Designing a nanobody against YoeB

Our target is the bacterial endoribonuclease YoeB: MPKVLLSARAFNDFMYWAHNDRKILDKINALLNDIERNGVMNGIGKPERLKHEEGYSRRINDEHRMIYKMKGDVIAVKSCKGHYEDK

Our starting nanobody, numbered sequentially along its chain, is: QVQLQESGGGLVQAGGSLRLSCAASGRTSGLYLMGWFRQAPGKEREFVAAVWLSSGTTYYADSVKGRFTISRDNAKNTVFLQMNSLKPEDTAVYYCAGLEFRGRGGGGKINAYWGKGTQVTVSS

This is the structural model for those sequences.
């Protein structure tokens, strides 16, 4: 079982998807499992390192990304709704 | 697999207090996070507060910090929201929310649960 911490924003985003589009939540689940198996820079969702802050992104779809960092073996999710502004 | 049941809503005067409860039943061993959201008429459901069930770490929306306190009783699989210094803008249906992470090894699965909601009305 992966260890996952959610920020308040990330919890809000997870529950938004649970209410509005479960397929998105399923994709987020797949991304979390992939990070556990393959690490932060390999696997599905076009892994990227953030340009202007600590952390990584995985693409959920064309509109939404999961933004996270690692605390040891814990995946600390910052957000999973919207396009990350770091562009 | 998990059912969430809220209670404790009602009508209260501004400045007053209410305590909401959310009891989780069913297959609750995988719950990691529980919290509260609220929805006023014509608005989107918004985050209020959350607690990590293992560590007790809490989070709050800025609009409720200092007035609301989330707590847990793991023995009863119950989460509470103590709401103090209530304002008319706190009027909403309050929903309990839960996240479960289940599975073994690389096959984990996220499940999300909502309660049916409890009405809180704050009169001026």
């Amino acid at each position: 079982m992966p260890k996952v911490l959610l920020s308040a924003r990330a919890f809000n985003d997870f529950m938004y998807w649970a209410h509005n589009d479960r397929k998105i939540l399923d994709k987020i689940n797949a991304l979390l499992n992939d990070i556990e198996r393959n690490g932060v820079m390999n696997g599905i969702g076009k892994p990227e390192r953030l340009k202007h802050e600590e952390g990584y992104s995985r693409r959920i779809n064309d509109e939404h990304r999961m933004i996270y960092k690692m605390k040891g073996d814990v995946i600390a999710v910052k957000s999973c709704k919207g396009h990350y502004e770091d562009k | 697999q998990v059912q969430l049941q809220e209670s404790g809503g009602g009508l209260v005067q501004a400045g007053g207090s209410l305590r909401l409860s959310c009891a989780a039943s069913g297959r609750t061993s995988g719950l990691y996070l529980m919290g509260w959201f609220r929805q006023a008429p014509g608005k989107e459901r918004e985050f209020v507060a959350a607690v990590w069930l293992s560590s007790g770490t809490t989070y709050y929306a800025d609009s409720v910090k200092g007035r609301f306190t989330i707590s847990r009783d793991n023995a009863k699989n119950t989460v509470f929201l103590q709401m103090n210094s209530l304002k008319p803008e706190d009027t909403a249906v309050y929903y309990c929310a839960g996240l479960e992470f289940r599975g073994r090894g690389g096959g984990g699965k996220i499940n999300a649960y909502w309660g049916k909601g409890t009405q809180v009305t704050v009169s001026s």

Every structure and outcome here comes from computation, and none from experiment.

We begin with two mutations in the binder's CDR3, glycine 103 to isoleucine and alanine 112 to isoleucine. Gly103 has no steady partner, while Ala112 rests against the target's Met15. The binder bearing both is predicted to fall far short of the starting design, which remains the running best. No reliable pose emerges, so we cannot inspect contacts or blame either mutation alone.

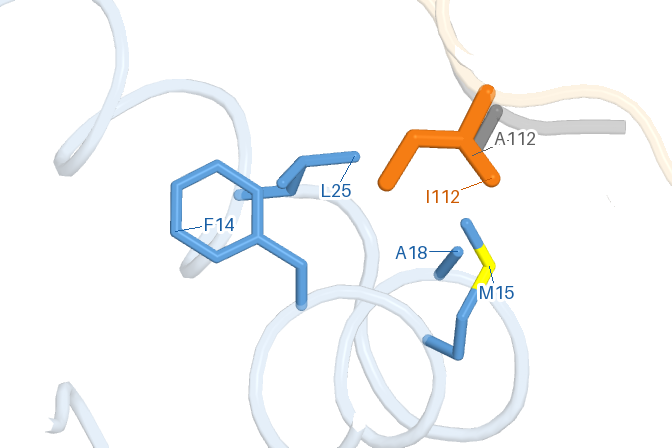
Alanine 112 to isoleucine near target Phe14, Met15, Ala18 and Leu25, with the old side chain gray, the new one orange and the target's residues blue. Here and below, any dashes link polar atoms that lie close in one sampled model; only those that persist from model to model count as bonds in the text.

Next is glycine 106 to valine, where CDR3 brushes the target's Asn33 and Glu36. The interface is plausibly as stable as before in the model, and we keep glycine. Valine finds no lasting partner, so its extra carbons probably contribute little.

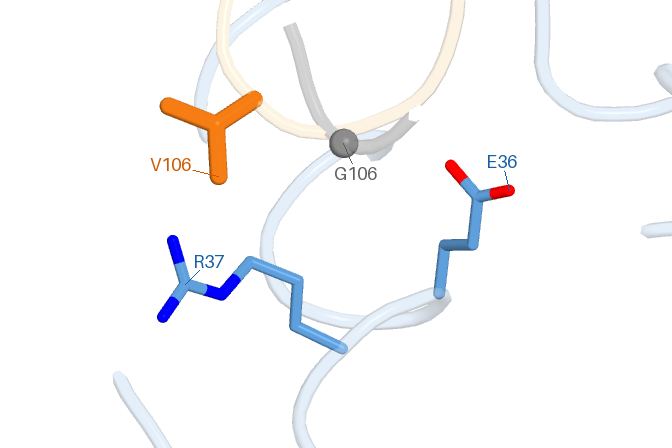
Glycine 106 to valine, with target Glu36 and Arg37.

Its neighbor has no steady target contact, and here we try glycine 105 to proline. This may leave the binder equally potent at binding, by prediction, and the running best stands. Proline makes no stable contact either, and the loop seems to tolerate its stiffness.

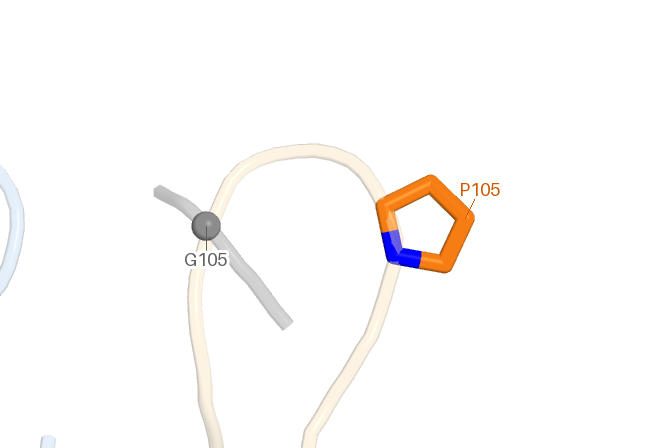
Glycine 105 to proline, with the old binder laid onto the new pose and no target residue close enough to draw.

Now we combine methionine 34 to serine in CDR1 with glycine 107 to arginine in CDR3. Met34 has no regular partner, and Gly107 grazes the target's Asn33. The variant's affinity is estimated to be higher, making it the running best. Ser34 lightly touches target Phe11, Arg107 still grazes Asn33, and the binder's Gly106 gains a backbone hydrogen bond to target Glu36. The loop may sit better, though we cannot apportion the credit.

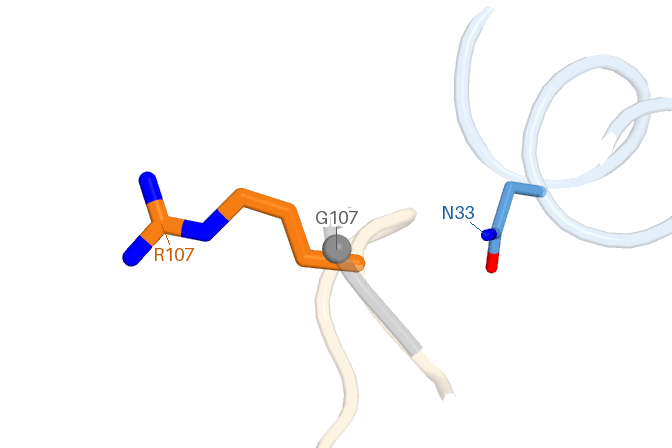
Glycine 107 to arginine, with target Asn33.

The next step pairs tyrosine 32 to glutamate with isoleucine 110 to proline. Tyr32, in CDR1, lies against the target's Pro2. Ile110, in CDR3, contacts target Phe14 and Asn29 and hydrogen-bonds to Asn29 through its backbone. This binder is predicted to underperform the running best badly, and we drop it. Glu32 loses Pro2, while Pro110 loses Phe14 and trades the Asn29 bond for one to target Arg22. Backbone bonds from the binder's Gly106 and Gly108 also vanish. Proline has no amide hydrogen and may disrupt the loop, but losing the tyrosine could matter too.

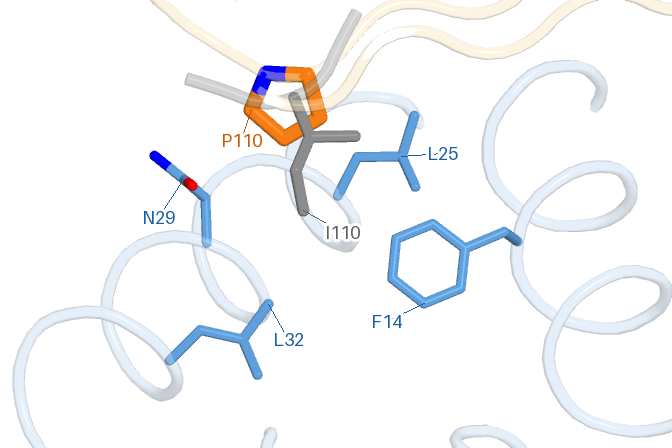
Isoleucine 110 to proline, with target Phe14, Leu25, Asn29 and Leu32.

Consider tryptophan 52 to phenylalanine together with lysine 109 to asparagine. Trp52, in CDR2, covers Leu5 and Leu6 on a target strand, while Lys109, in CDR3, sits near the target's similarly charged Arg22. The modelled interface is plausibly far less stable, so neither mutation stays. Phe52 only skims Leu6, Asn109 skims target Met1 and Asn29, and the same loop backbone bonds disappear. Those losses may outweigh any relief from repulsion.

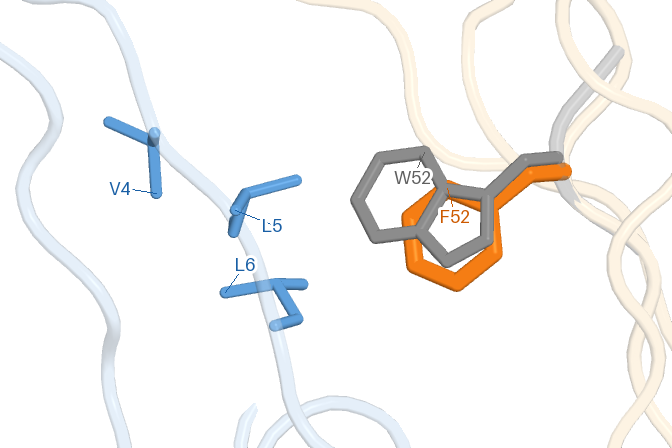
Tryptophan 52 to phenylalanine, with target Val4, Leu5 and Leu6.

Also in CDR2 is serine 55 to aspartate, at a position without steady target contact. This may render the binder less potent, according to the prediction, and serine stays. Aspartate finds no partner either, and the contacts do not explain the decline.

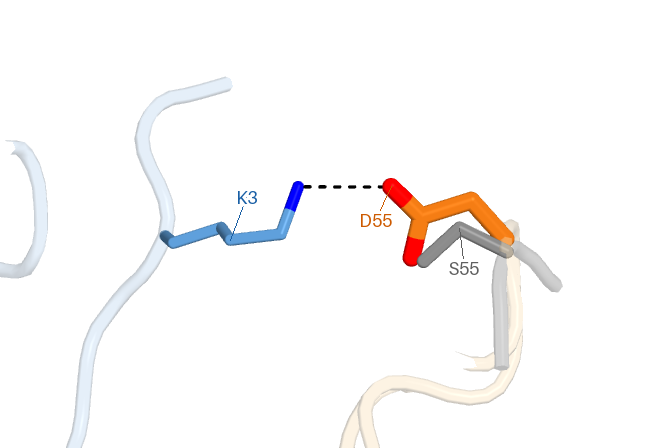
Serine 55 to aspartate near target Lys3, with the old binder laid onto the new pose.

We return to CDR3 for leucine 99 to serine. Leu99 nestles against Phe11, Phe14 and Met15 on a target helix. Affinity is estimated to be far lower than that of the running best, so we keep leucine. Serine reaches only Phe11, and contacts farther along the loop are lost. A small polar side chain probably leaves this hydrophobic patch poorly covered.

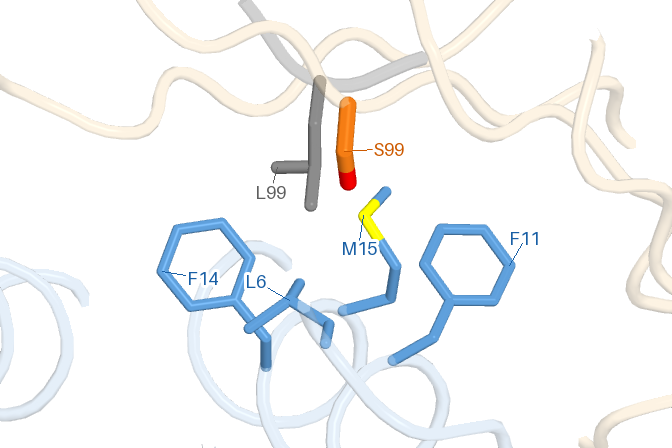
Leucine 99 to serine, with target Leu6, Phe11, Phe14 and Met15.

Now take tryptophan 52 to tyrosine, again starting from the ring over target Leu5 and Leu6. This binder is predicted to perform like the running best, and tryptophan stays. Tyrosine keeps Leu5 and hydrogen-bonds to the backbone of Leu6. That bond, which phenylalanine's ring cannot offer, may compensate for the smaller surface.

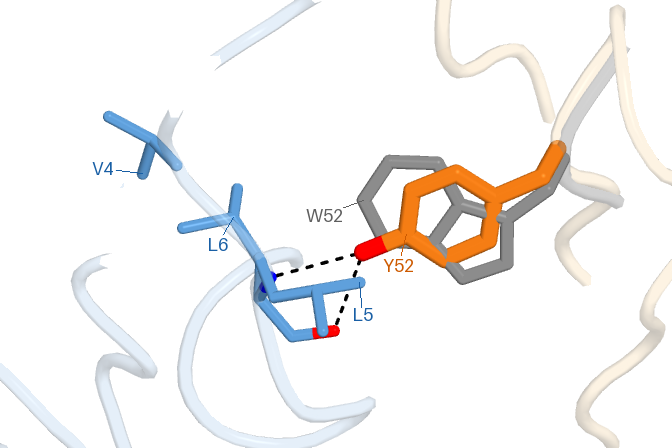
Tryptophan 52 to tyrosine, with target Val4, Leu5 and Leu6.

Next comes glycine 35 to alanine, where CDR1 just touches the target's Phe11. The computed interface is plausibly much less stable, and we retain glycine. Alanine presses against Phe11, while the binder's Phe47 loses target Ala8. Even a methyl group may be enough to shift the helix.

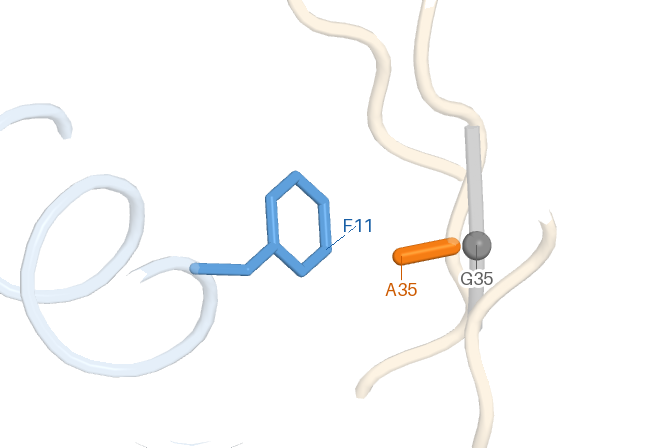
Glycine 35 to alanine, with target Phe11.

In CDR3 we try glycine 108 to leucine. The glycine's backbone hydrogen-bonds to the target's Asn29 and Asn33. The prediction is that this may render the binder more potent, and it becomes the running best. Leucine preserves those bonds and adds packing against target Met1, Pro2 and Leu32, while the binder's Phe101 meets target Leu6. The new hydrophobic contact apparently outweighs the loss of the binder's Gly106 bonds to target Glu36 and Arg37.

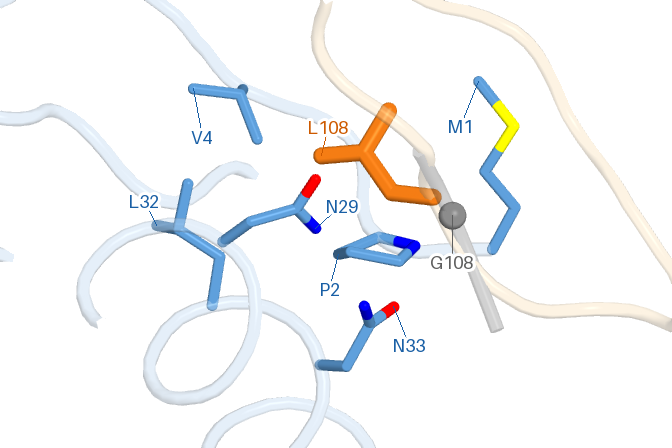
Glycine 108 to leucine, with target Met1, Pro2, Val4, Asn29, Leu32 and Asn33.

From there we combine serine 34 to aspartate with leucine 99 to glutamine. Ser34 grazes the target's Phe11, and Leu99 contacts Phe11, Phe14 and Met15. Affinity is estimated to be much lower, and both are discarded. The two positions keep their partners, but the binder's Ile110 loses its bond to target Asn29. A polar amide on a hydrophobic patch would echo the serine result at 99, although aspartate may contribute.

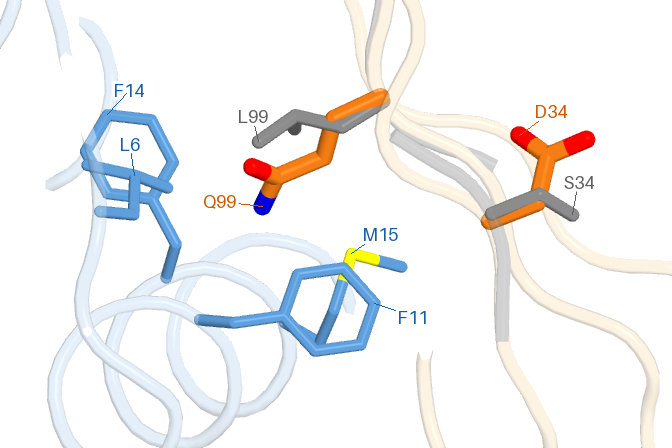
Leucine 99 to glutamine and serine 34 to aspartate, with target Leu6, Phe11, Phe14 and Met15.

Now comes leucine 108 to valine, replacing the side chain that meets target Met1, Pro2 and Leu32. This binder is predicted to underperform the running best, so leucine remains. Valine keeps the backbone bonds but packs only against Pro2. It seems too short to span the patch.

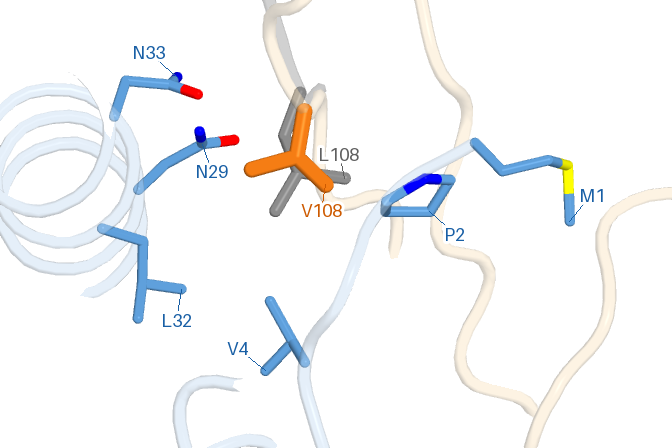
Leucine 108 to valine, with target Met1, Pro2, Val4, Asn29, Leu32 and Asn33.

We revisit the light contact with target Phe11 through glycine 35 to lysine. The modelled interface is plausibly far less stable, and glycine stays. Lysine contacts Phe11, but the binder's Leu33 and Phe47 both lose it, and Leu33 also loses target Leu6. Despite some new CDR3 packing, it looks as though a side chain here, small or large, crowds Phe11.

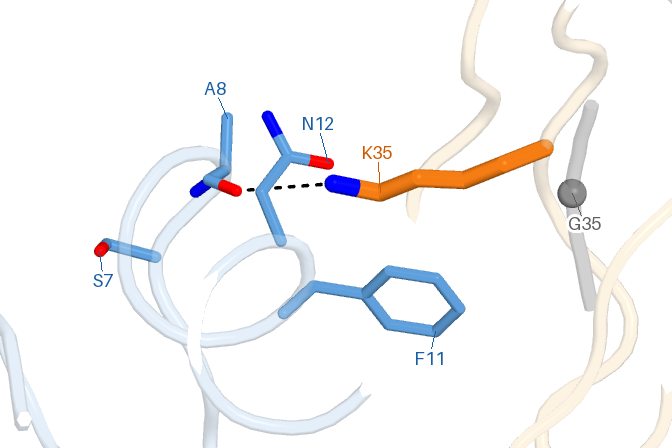
Glycine 35 to lysine, with target Ser7, Ala8, Phe11 and Asn12.

Next door we try serine 34 to glutamate, where serine skims the target's Phe11. By prediction this may make the binder more potent, and we carry it forward as the running best. Glutamate has no steady target contact, and the binder's Ala97 and Ile110 lose target Met15 and Phe14, respectively. The contacts leave this gain unexplained.

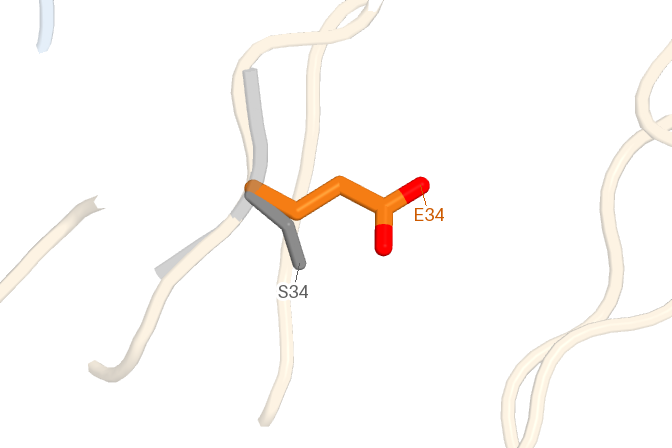
Serine 34 to glutamate, with no target residue close enough to draw.

Back in CDR3 is glycine 103 to tyrosine, at a position now brushing the target's Met1. Affinity is estimated to be close to that of the running best, which we keep. Tyrosine lies against target Met1, Pro2 and Glu36 and hydrogen-bonds to Glu36. Perhaps the cost of ordering a flexible loop offsets the added contacts.

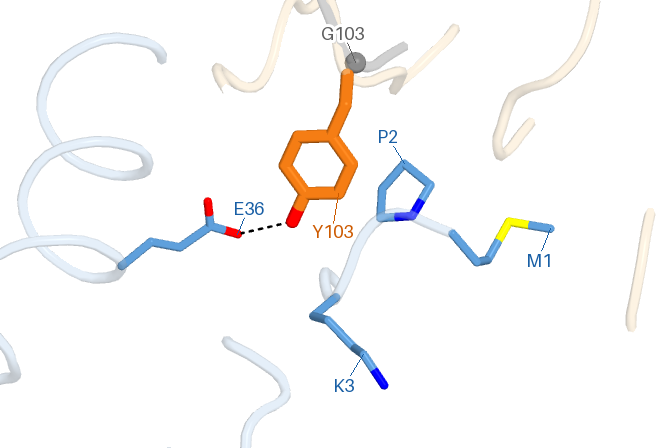
Glycine 103 to tyrosine, with target Met1, Pro2, Lys3 and Glu36.

Then we have arginine 107 to threonine, where arginine grazes target Met1 and Asn33. This binder is predicted to perform like the running best, and arginine stays. Threonine makes the same faint contacts, suggesting that neither length nor positive charge is needed here.

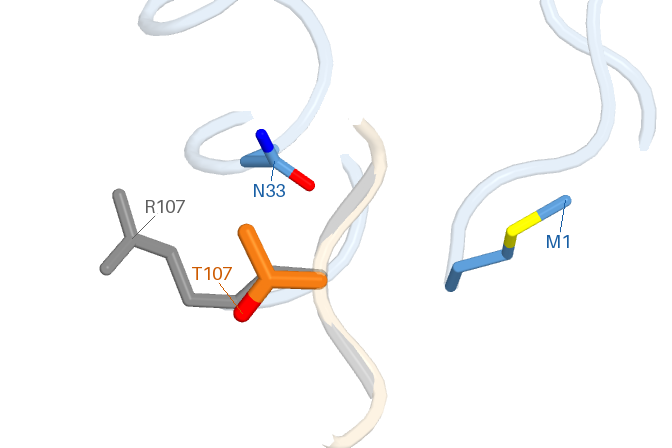
Arginine 107 to threonine, with target Met1 and Asn33.

We turn to glycine 98 to asparagine, where CDR3 lightly touches target Phe11 and Met15. The computed interface is plausibly less stable, so glycine is retained. Asparagine brushes only Met15, although the binder's Ile110 regains target Phe14. A polar side chain may fit poorly here, but the contacts do not settle it.

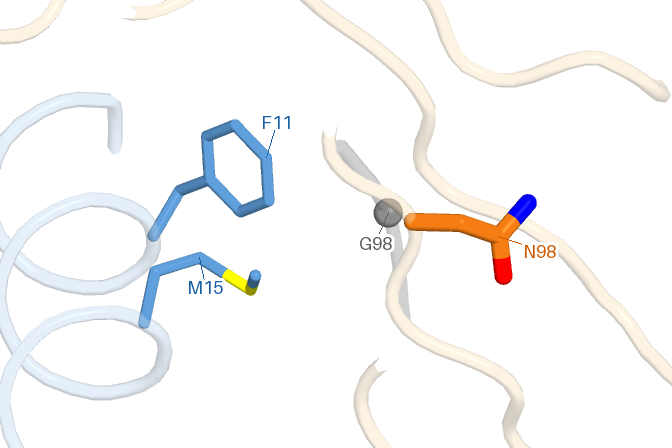
Glycine 98 to asparagine, with target Phe11 and Met15.

The best design overall carries methionine 34 to glutamate, glycine 107 to arginine and glycine 108 to leucine. It is predicted to bind far better than the start, with a confidently modelled interface.

Its sequence is: QVQLQESGGGLVQAGGSLRLSCAASGRTSGLYLEGWFRQAPGKEREFVAAVWLSSGTTYYADSVKGRFTISRDNAKNTVFLQMNSLKPEDTAVYYCAGLEFRGRGGRLKINAYWGKGTQVTVSS

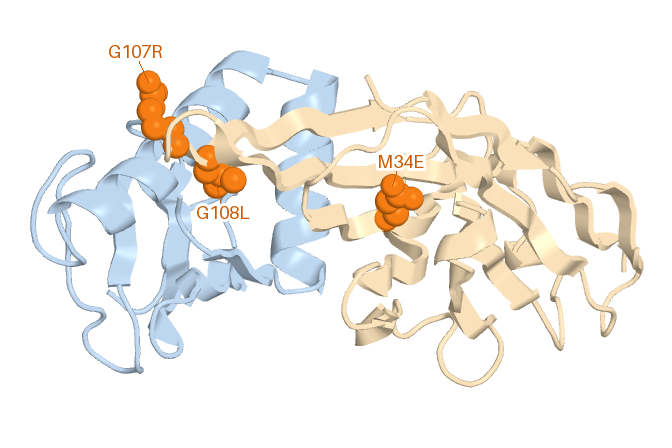
The final complex, with the target pale blue, the binder pale orange and the side chains that differ from the start as orange spheres.

So what does YoeB want? The predictions favor hydrophobic cover for its Phe11, Phe14 and Met15, supplied by the binder's Leu99 alongside Leu33, Phe37, Phe47, Ala50, Ala112 and Trp114. Along the target's strand they favor aromatics: tryptophan or tyrosine at binder position 52, supported by Tyr59 and Phe101. At binder position 108 they favor leucine's reach toward target Met1, Pro2 and Leu32, with the backbones of 108 and 110 bonding to target Asn29, and that of 108 also to Asn33.

They also favor glutamate at binder position 34, for reasons unclear, while 105, 106 and 107 tolerate the replacements tried. They argue against side chains at 35, polar residues at 99, asparagine at 98, aspartate at 55 and, less certainly, proline at 110. Above all, the predictions favor extending hydrophobic contact while leaving the target's Phe11 its room.